Antibody mutations at the surface of a CBM2 domain

The surface our binder covers is a stretch of beta strands, with their adjoining loops, on a CBM2 domain-containing protein from Micromonosporaceae. Valines and threonines lie there among acidic side chains and arginines. The binder is an antibody Fv. Every structure and every effect on binding discussed here is a computed estimate, and none has been measured.

Target sequence: MGAWSVDTPDVRGTYRVVQSFRDGFIGEILIKNTAGSDRAWTVRLDFPAGVGELRNQWLEGQPQPVFTQVDGEFVWRSTVDVRPGSTVSLRFQFGRVNAAPVPSVCTVNDAPCAFP

Starting Fv: VH: QVQLVQSGAEVKKPGASVKVSCKASGYTFINYGISWVRQAPGQGIEWMGWIIPYDGETNYAQKVQGRVTMTTDRSTSTAYMDLRSLRSDDTAVYYCARLAFAYHRGKVKPLSLDVWGQGTTVTVSS VL: DVVMTQSPLSLPVTLGQPASISCRSSQSLLDIYGYNRLNWFQQRPGQSPRRLIYKGSNRVSGVPDRFSGSGSGTDFTLKISRVEAEDVGFYYCMQSLELPITFGGGTKVEIK

Predicted structure:
Amino acid sequence: MGAWSVDTPDVRGTYRVVQSFRDGFIGEILIKNTAGSDRAWTVRLDFPAGVGELRNQWLEGQPQPVFTQVDGEFVWRSTVDVRPGSTVSLRFQFGRVNAAPVPSVCTVNDAPCAFP
Amino acid sequence: QVQLVQSGAEVKKPGASVKVSCKASGYTFINYGISWVRQAPGQGIEWMGWIIPYDGETNYAQKVQGRVTMTTDRSTSTAYMDLRSLRSDDTAVYYCARLAFAYHRGKVKPLSLDVWGQGTTVTVSS
Amino acid sequence: DVVMTQSPLSLPVTLGQPASISCRSSQSLLDIYGYNRLNWFQQRPGQSPRRLIYKGSNRVSGVPDRFSGSGSGTDFTLKISRVEAEDVGFYYCMQSLELPITFGGGTKVEIK
């Protein structure tokens, strides 16, 4: 599949750890719509080592997404489309993990997340 | 505790319809889908389709396409499977199961059928 | 459609002995993330199916550790290290990579 290797997805995610503390962390996937029209989004997230339980998840200042957790996988789906050029911040808090866990899966609309 | 509780057994004649209910509890109903399967006596398991309660999207197996309607009532966390024009080979135990799913390029992709209802026996005989 | 083929169809086993069930799919069950979308279910007589294994090899919480799954791609195995009386029933593999969702034909485990 050659031509699509210039993979500039219309909706892209950037993963980072917002805050680390002794018994957990808050992570973020920053979701940006670079398309010319509104876009829905789906996030998939998984970690290679067992993390502690998910304690909280939310969109900053936005209507909350539909959230599913099954077999260690975390999946969010937007309930409101993201406008062109706009960014939303999906955040999640886990307990009792290493200070900076690196996801084994992080995608937005099936495109891999960037890591700054 | 995640639980799916189905309606009771049904006996029907050929040509009739049956509507099986599946009441969900212990989780946020609109966050998951509901899939329906059936198992004829002495046979394996056959997938019938799924419904996504959040928006009502359905996908039906070809074998039952045109005869099945799946619906949900979000206010009661209940899914329904309505199978019409019953034939004797529709005799089976019908199960609902919770569907975890994701979207890939705008399409529902199943991940798991992780919790199952207790089953509803539907007998179609003359 | 993805065809799921189980063997054996019938598996008589002596109590305390191991049992091994094979499942083969007509195409790879690896998803784009490298997960095998293969599940194993147990159906005891008169009961609904109960999921034992997900992603080919991960045990569902609460499932005894005598159950294990292995394999990748197209070939998968469910093993019971020491069969107990409560393990009698049917075992099914199921793929959830592609629609329609498809199941293996089942393996009847019984005590001889």

Heavy and light chain residues carry the prefixes H: and L:, and residues without a prefix belong to the target. Numbering runs sequentially along each chain rather than following an antibody scheme. Each trial makes a mutation in the template, the best design so far, and is judged against it. We begin with the starting Fv as the template.

Is L:R37K, in CDR-L1, predicted to improve binding to the target?

Result: No, it makes predicted binding worse. L:Arg37 forms a salt bridge with Glu73 while sitting close to the like charge of Arg44. With lysine, the complex cannot be modelled with confidence, so the new contacts are unknown. Lysine keeps the positive charge, which suggests that arginine's reach or its flat, hydrogen-bonding guanidinium group also matters. The template keeps arginine.

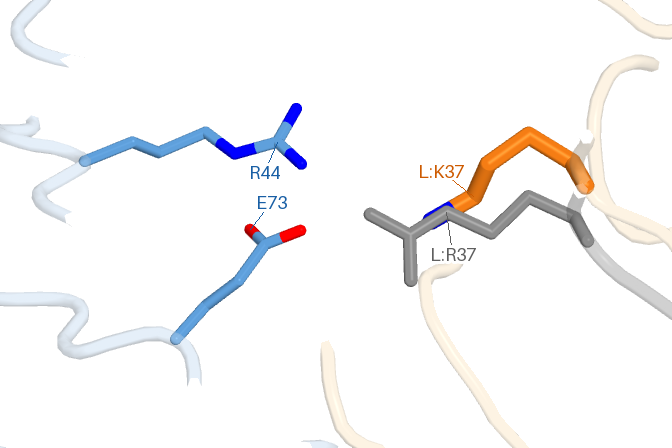
L:R37K with Arg44 and Glu73; in the close-ups the old side chain is gray, the new one orange and the target's residues blue. Each close-up shows one of several predicted models, with close polar atoms joined by dashes; some don't hold up in repeat predictions, and the text doesn't count them.

What is the predicted binding outcome of H:Y32S, in CDR-H1?

Result: A reduction. H:Tyr32 rests against Thr68 and hydrogen bonds to the backbone of Gln69. The serine variant has no dependable modelled position on the target. Serine has a hydroxyl too, but is probably too short to put it in the same place, and it has no ring to cover Thr68. Tyrosine stays.

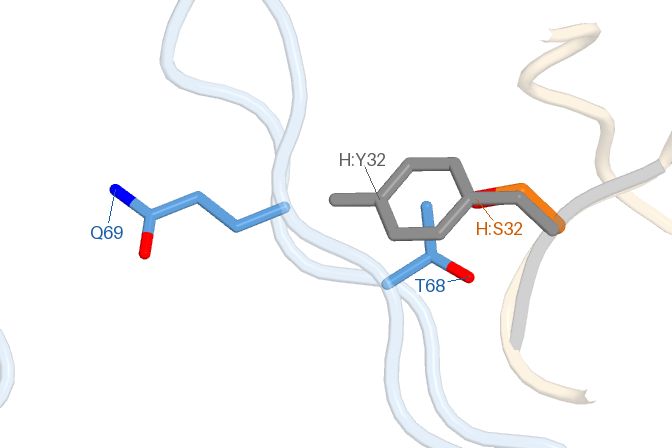
H:Y32S laid onto the template's pose, with Thr68 and Gln69.

How does H:N31M, also in CDR-H1, change predicted affinity?

Result: It probably lowers it. H:Asn31 lies against Val66 and Phe67. Its side chain hydrogen bonds to the backbone of Phe67, and its own backbone bonds to Thr68. The variant's placement is uncertain, but methionine lacks the amide that suits an exposed stretch of target backbone, a plausible cause of the loss. The mutation is dropped.

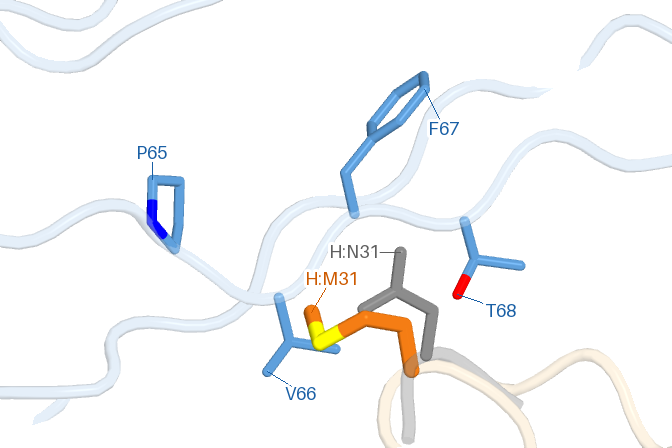
H:N31M laid onto the template's pose, with Pro65, Val66, Phe67 and Thr68.

Does H:L111F, in CDR-H3, improve predicted binding?

Result: No, binding is expected to weaken. H:Leu111 makes a hydrophobic contact with Val70, as do H:Ala100 and H:Asp114. With phenylalanine, no convincing arrangement of the complex emerges. The ring is hydrophobic too, but may be too large and rigid for a space that these residues already share. We keep leucine.

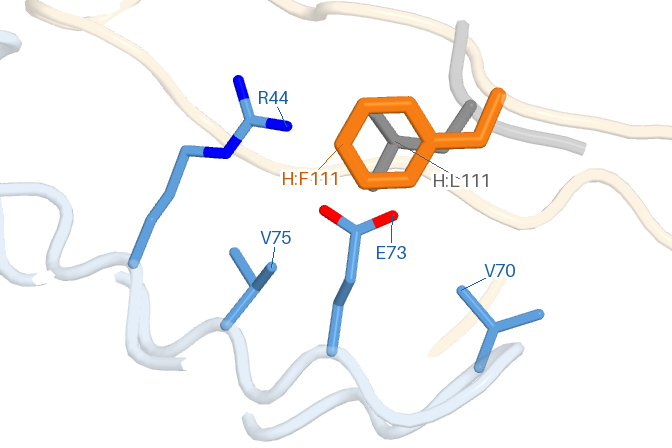
H:L111F laid onto the template's pose, with Arg44, Val70, Glu73 and Val75.

What outcome is predicted for L:L99V, in CDR-L3?

Result: A large improvement in predicted binding. Neither leucine nor valine makes a lasting contact with the target here, so the contacts do not explain the gain. A shorter, beta-branched side chain might help the neighbouring loops settle, though that is conjecture. The design with L:Val99 becomes the template.

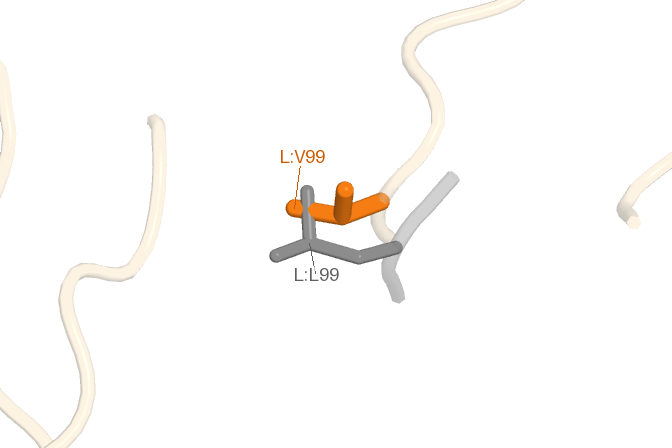
L:L99V, with no target residue close enough to be drawn.

How does H:Y54D, in CDR-H2, change the expected affinity?

Result: It probably lowers it a great deal. In the template, H:Tyr54 spreads over Val66, Arg77 and Thr79. Aspartate only grazes Arg77, so the opposite charges yield no salt bridge. Elsewhere H:Tyr103 loses its hydrogen bond to Arg77, while L:Tyr35 gains one to Ser104. The likely lesson is that this patch needs a broad covering surface, which a small charged group cannot supply. The template is unchanged.

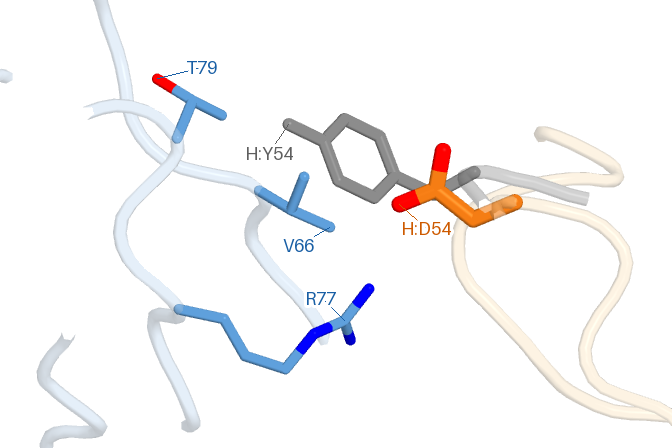
H:Y54D with Val66, Arg77 and Thr79.

Is H:S112Y, in CDR-H3, expected to improve binding?

Result: No, it makes predicted binding far worse. H:Ser112 only brushes Val70 and Asp71, and the tyrosine variant cannot be placed reliably. A light contact need not mean there is room to spare: the ring may crowd the target or disturb the shape of CDR-H3. Serine remains.

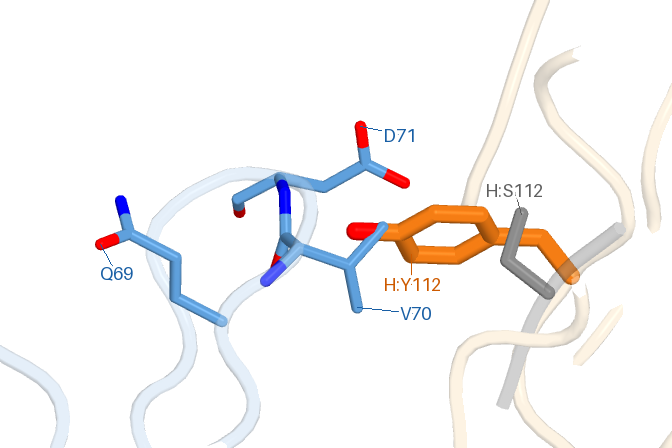
H:S112Y laid onto the template's pose, with Gln69, Val70 and Asp71.

What is the computed binding outcome of H:Y103A, in CDR-H3?

Result: No meaningful shift. H:Tyr103 leans on Thr42 and Arg77 and hydrogen bonds to the latter. Alanine scarcely reaches either, and elsewhere L:Tyr33 gains a hydrogen bond to Asp110. Either the ring contributes less than its contacts suggest, or the new bond makes up for it. With nothing gained, the template keeps tyrosine.

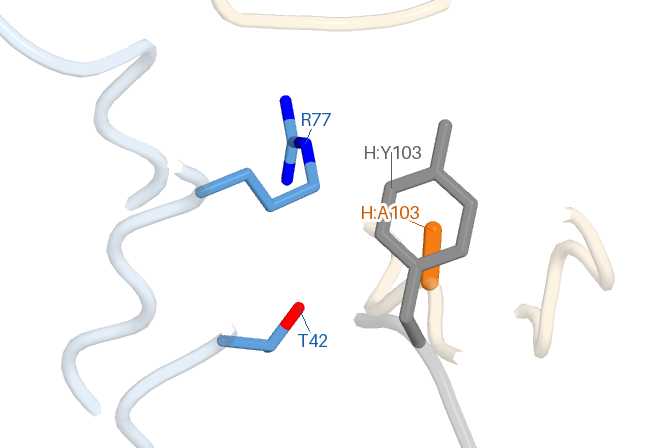
H:Y103A with Thr42 and Arg77.

How does L:R37Y, in CDR-L1, change predicted affinity for the target?

Result: It probably lowers it sharply. Tyrosine removes the like charge beside Arg44, but cannot form the salt bridge with Glu73, and the modelled complex becomes uncertain. Together with the lysine trial, this suggests that the position needs both arginine's charge and its shape. L:Arg37 stays.

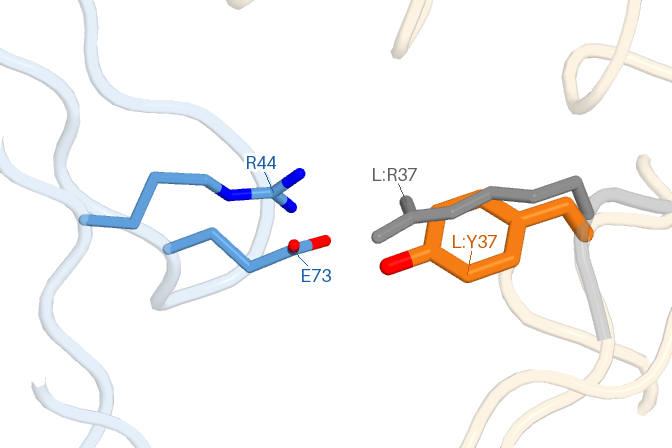
L:R37Y laid onto the template's pose, with Arg44 and Glu73.

Does H:R105G, in CDR-H3, improve modelled binding?

Result: Yes, predicted binding improves. H:Arg105 hydrogen bonds to Asp110 through its backbone, and glycine keeps that bond. Elsewhere L:Tyr35 now packs against Asp46. The arginine side chain has no steady partner on the target, so removing it may shed an unhelpful positive charge near a surface with arginines of its own. H:Gly105 joins L:Val99 in the template.

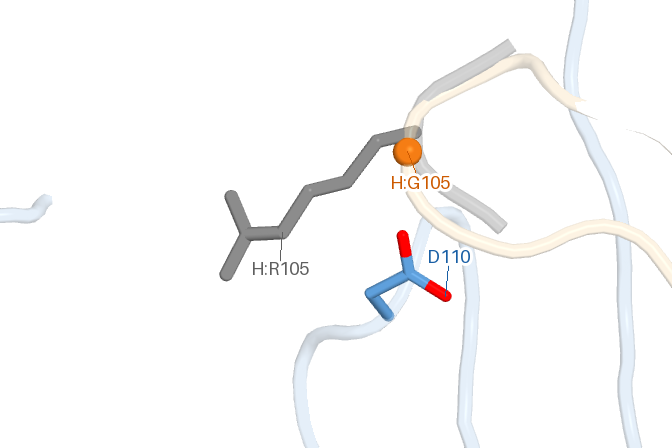
H:R105G with Asp110.

What binding outcome is expected from H:F101V, in CDR-H3?

Result: A large predicted improvement. Phenylalanine and valine both make only glancing contact with Thr68 and Val75. The differences appear elsewhere: H:Tyr103 now lies against Val75 and gives up its hydrogen bond to Arg77, and L:Tyr35 loses its packing on Asp46. The smaller side chain may let CDR-H3 seat itself better, although these shifts hardly account for so large a gain. H:Val101 is carried forward.

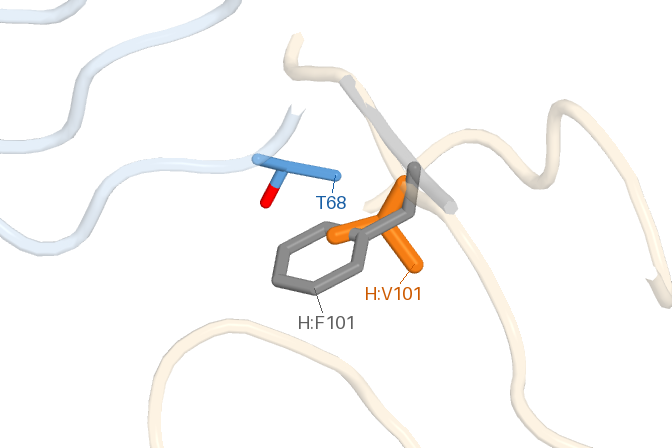
H:F101V with Thr68.

How does H:Y54F, in CDR-H2, change the computed affinity?

Result: It probably leaves it unchanged. Phenylalanine covers Val66, Arg77 and Thr79 just as tyrosine does. Set beside the aspartate trial, this points to the ring as the useful part, with the hydroxyl dispensable. An aromatic face suits both a valine and the long side chain of an arginine. The template retains tyrosine.

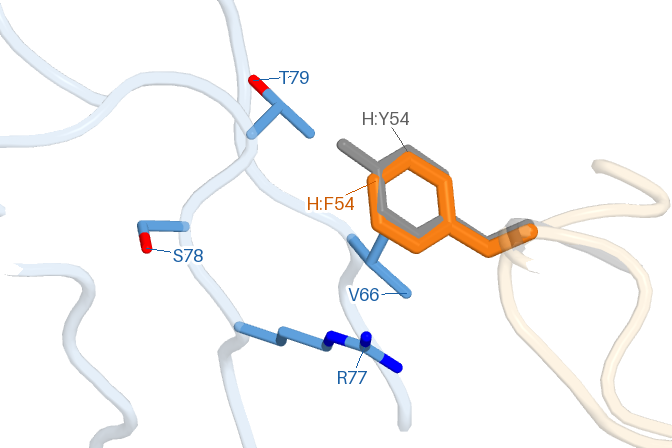
H:Y54F with Val66, Arg77, Ser78 and Thr79.

Is L:D31W, in CDR-L1, predicted to improve binding?

Result: No, binding is expected to be much worse. L:Asp31 sits at the fringe of Arg44, and the tryptophan variant gives no trustworthy model of the complex. Aspartate may soften the repulsion between Arg44 and L:Arg37, or tryptophan may simply be too bulky for the loop. This trial cannot separate those explanations. We keep aspartate.

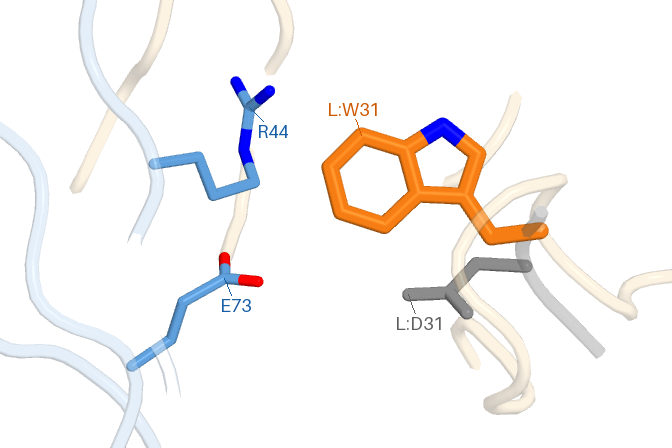
L:D31W with Arg44 and Glu73.

What is the predicted binding outcome of L:K55N, in CDR-L2?

Result: A large reduction. L:Lys55 lies along Glu73, forms a salt bridge with it and hydrogen bonds to the backbone of Asp71. With asparagine, where the Fv sits is left in doubt. Being shorter and neutral, asparagine presumably offers neither the reach nor the charge that this acidic patch calls for. Lysine stays.

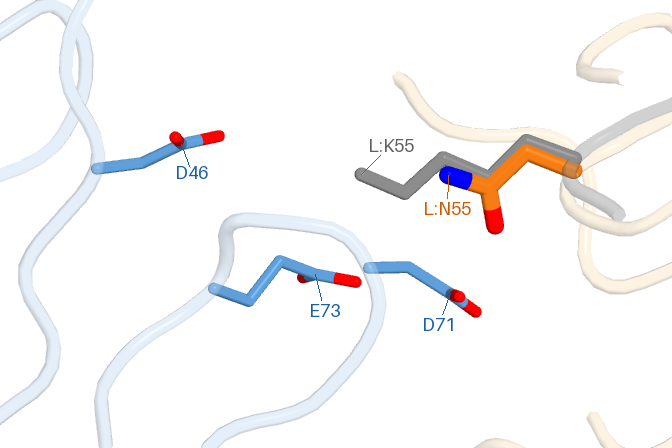
L:K55N laid onto the template's pose, with Asp46, Asp71 and Glu73.

How does H:G105L, in CDR-H3, change the expected affinity?

Result: It probably makes no real difference. Leucine keeps the backbone hydrogen bond to Asp110 and adds no contact. Since a sizeable neutral residue does about as well as glycine, the earlier gain more likely comes from losing arginine than from glycine's smallness or flexibility. The template keeps glycine.

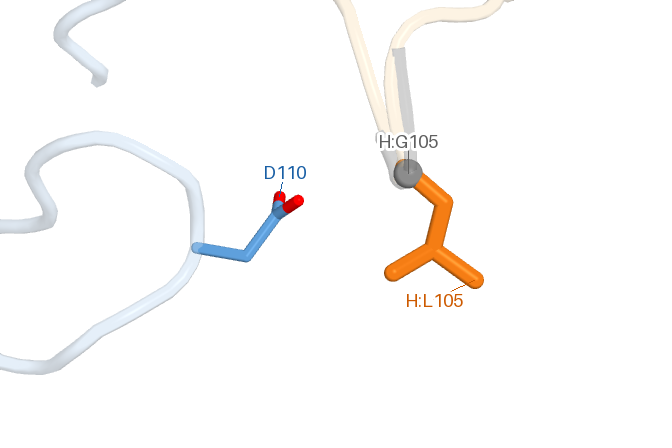
H:G105L with Asp110.

Does H:Y103F, in CDR-H3, improve predicted binding?

Result: No, it is roughly neutral. In this template H:Tyr103 rests on Thr42, Val75 and Arg77 without a hydrogen bond, and phenylalanine does the same. Alanine is also tolerated in an earlier template, so the position appears permissive. Tyrosine remains.

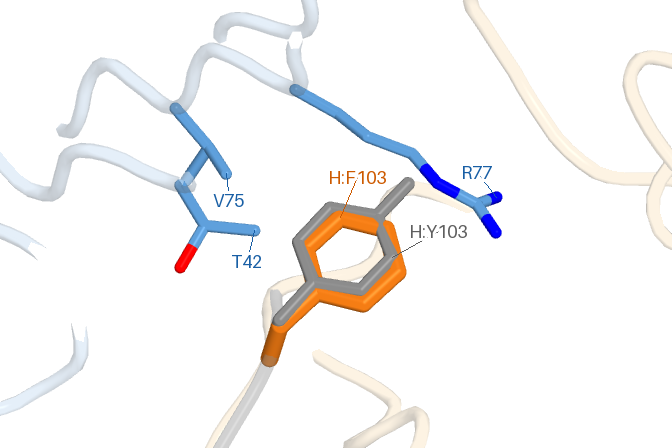
H:Y103F with Thr42, Val75 and Arg77.

The best design overall carries L:L99V, H:R105G and H:F101V. It is predicted to bind far better than the starting Fv, and its interface is modelled with confidence.

Final Fv: VH: QVQLVQSGAEVKKPGASVKVSCKASGYTFINYGISWVRQAPGQGIEWMGWIIPYDGETNYAQKVQGRVTMTTDRSTSTAYMDLRSLRSDDTAVYYCARLAVAYHGGKVKPLSLDVWGQGTTVTVSS VL: DVVMTQSPLSLPVTLGQPASISCRSSQSLLDIYGYNRLNWFQQRPGQSPRRLIYKGSNRVSGVPDRFSGSGSGTDFTLKISRVEAEDVGFYYCMQSLEVPITFGGGTKVEIK

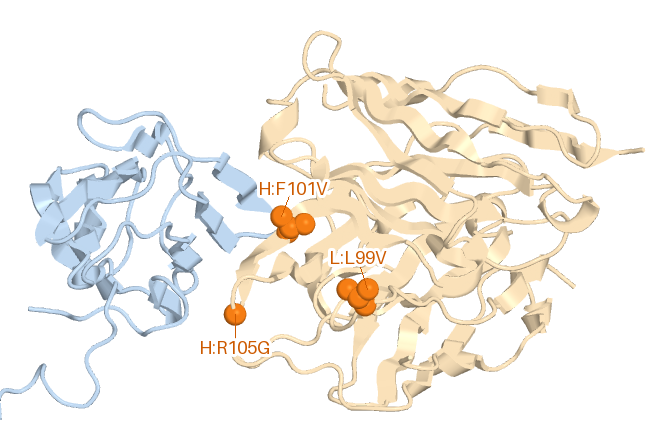
The whole final complex, with the target in pale blue, the binder in pale orange and the side chains that differ from the start as orange spheres.

So what does this target want from a binder? The predictions favor long, positive side chains facing the acidic patch at Asp71 and Glu73: arginine specifically at L:37, and lysine at L:55. They favor an amide at H:31 and tyrosine at H:32, bonding to the backbone of Phe67 and Gln69. Over Val66, Arg77 and Thr79 they favor an aromatic ring at H:54, with or without a hydroxyl, and against Val70 a leucine at H:111.

The final model also pairs L:Arg51 with Asp71, H:Asp55 with Arg77, L:Tyr35 with Asp46 and H:His104 with Asp110, and lays L:Tyr33 across Arg44, Val105 and Thr107. No trial tests those positions directly.

The predicted gains come from side chains with little or no target contact: valine at L:99 and H:101, and a neutral residue at H:105, where the backbone does the bonding. H:103 appears to allow some freedom. The predictions argue against large rings at H:111, H:112 and L:31, against trading the ring at H:54 for a small charged group, and against shortening or neutralising the side chains that meet Glu73.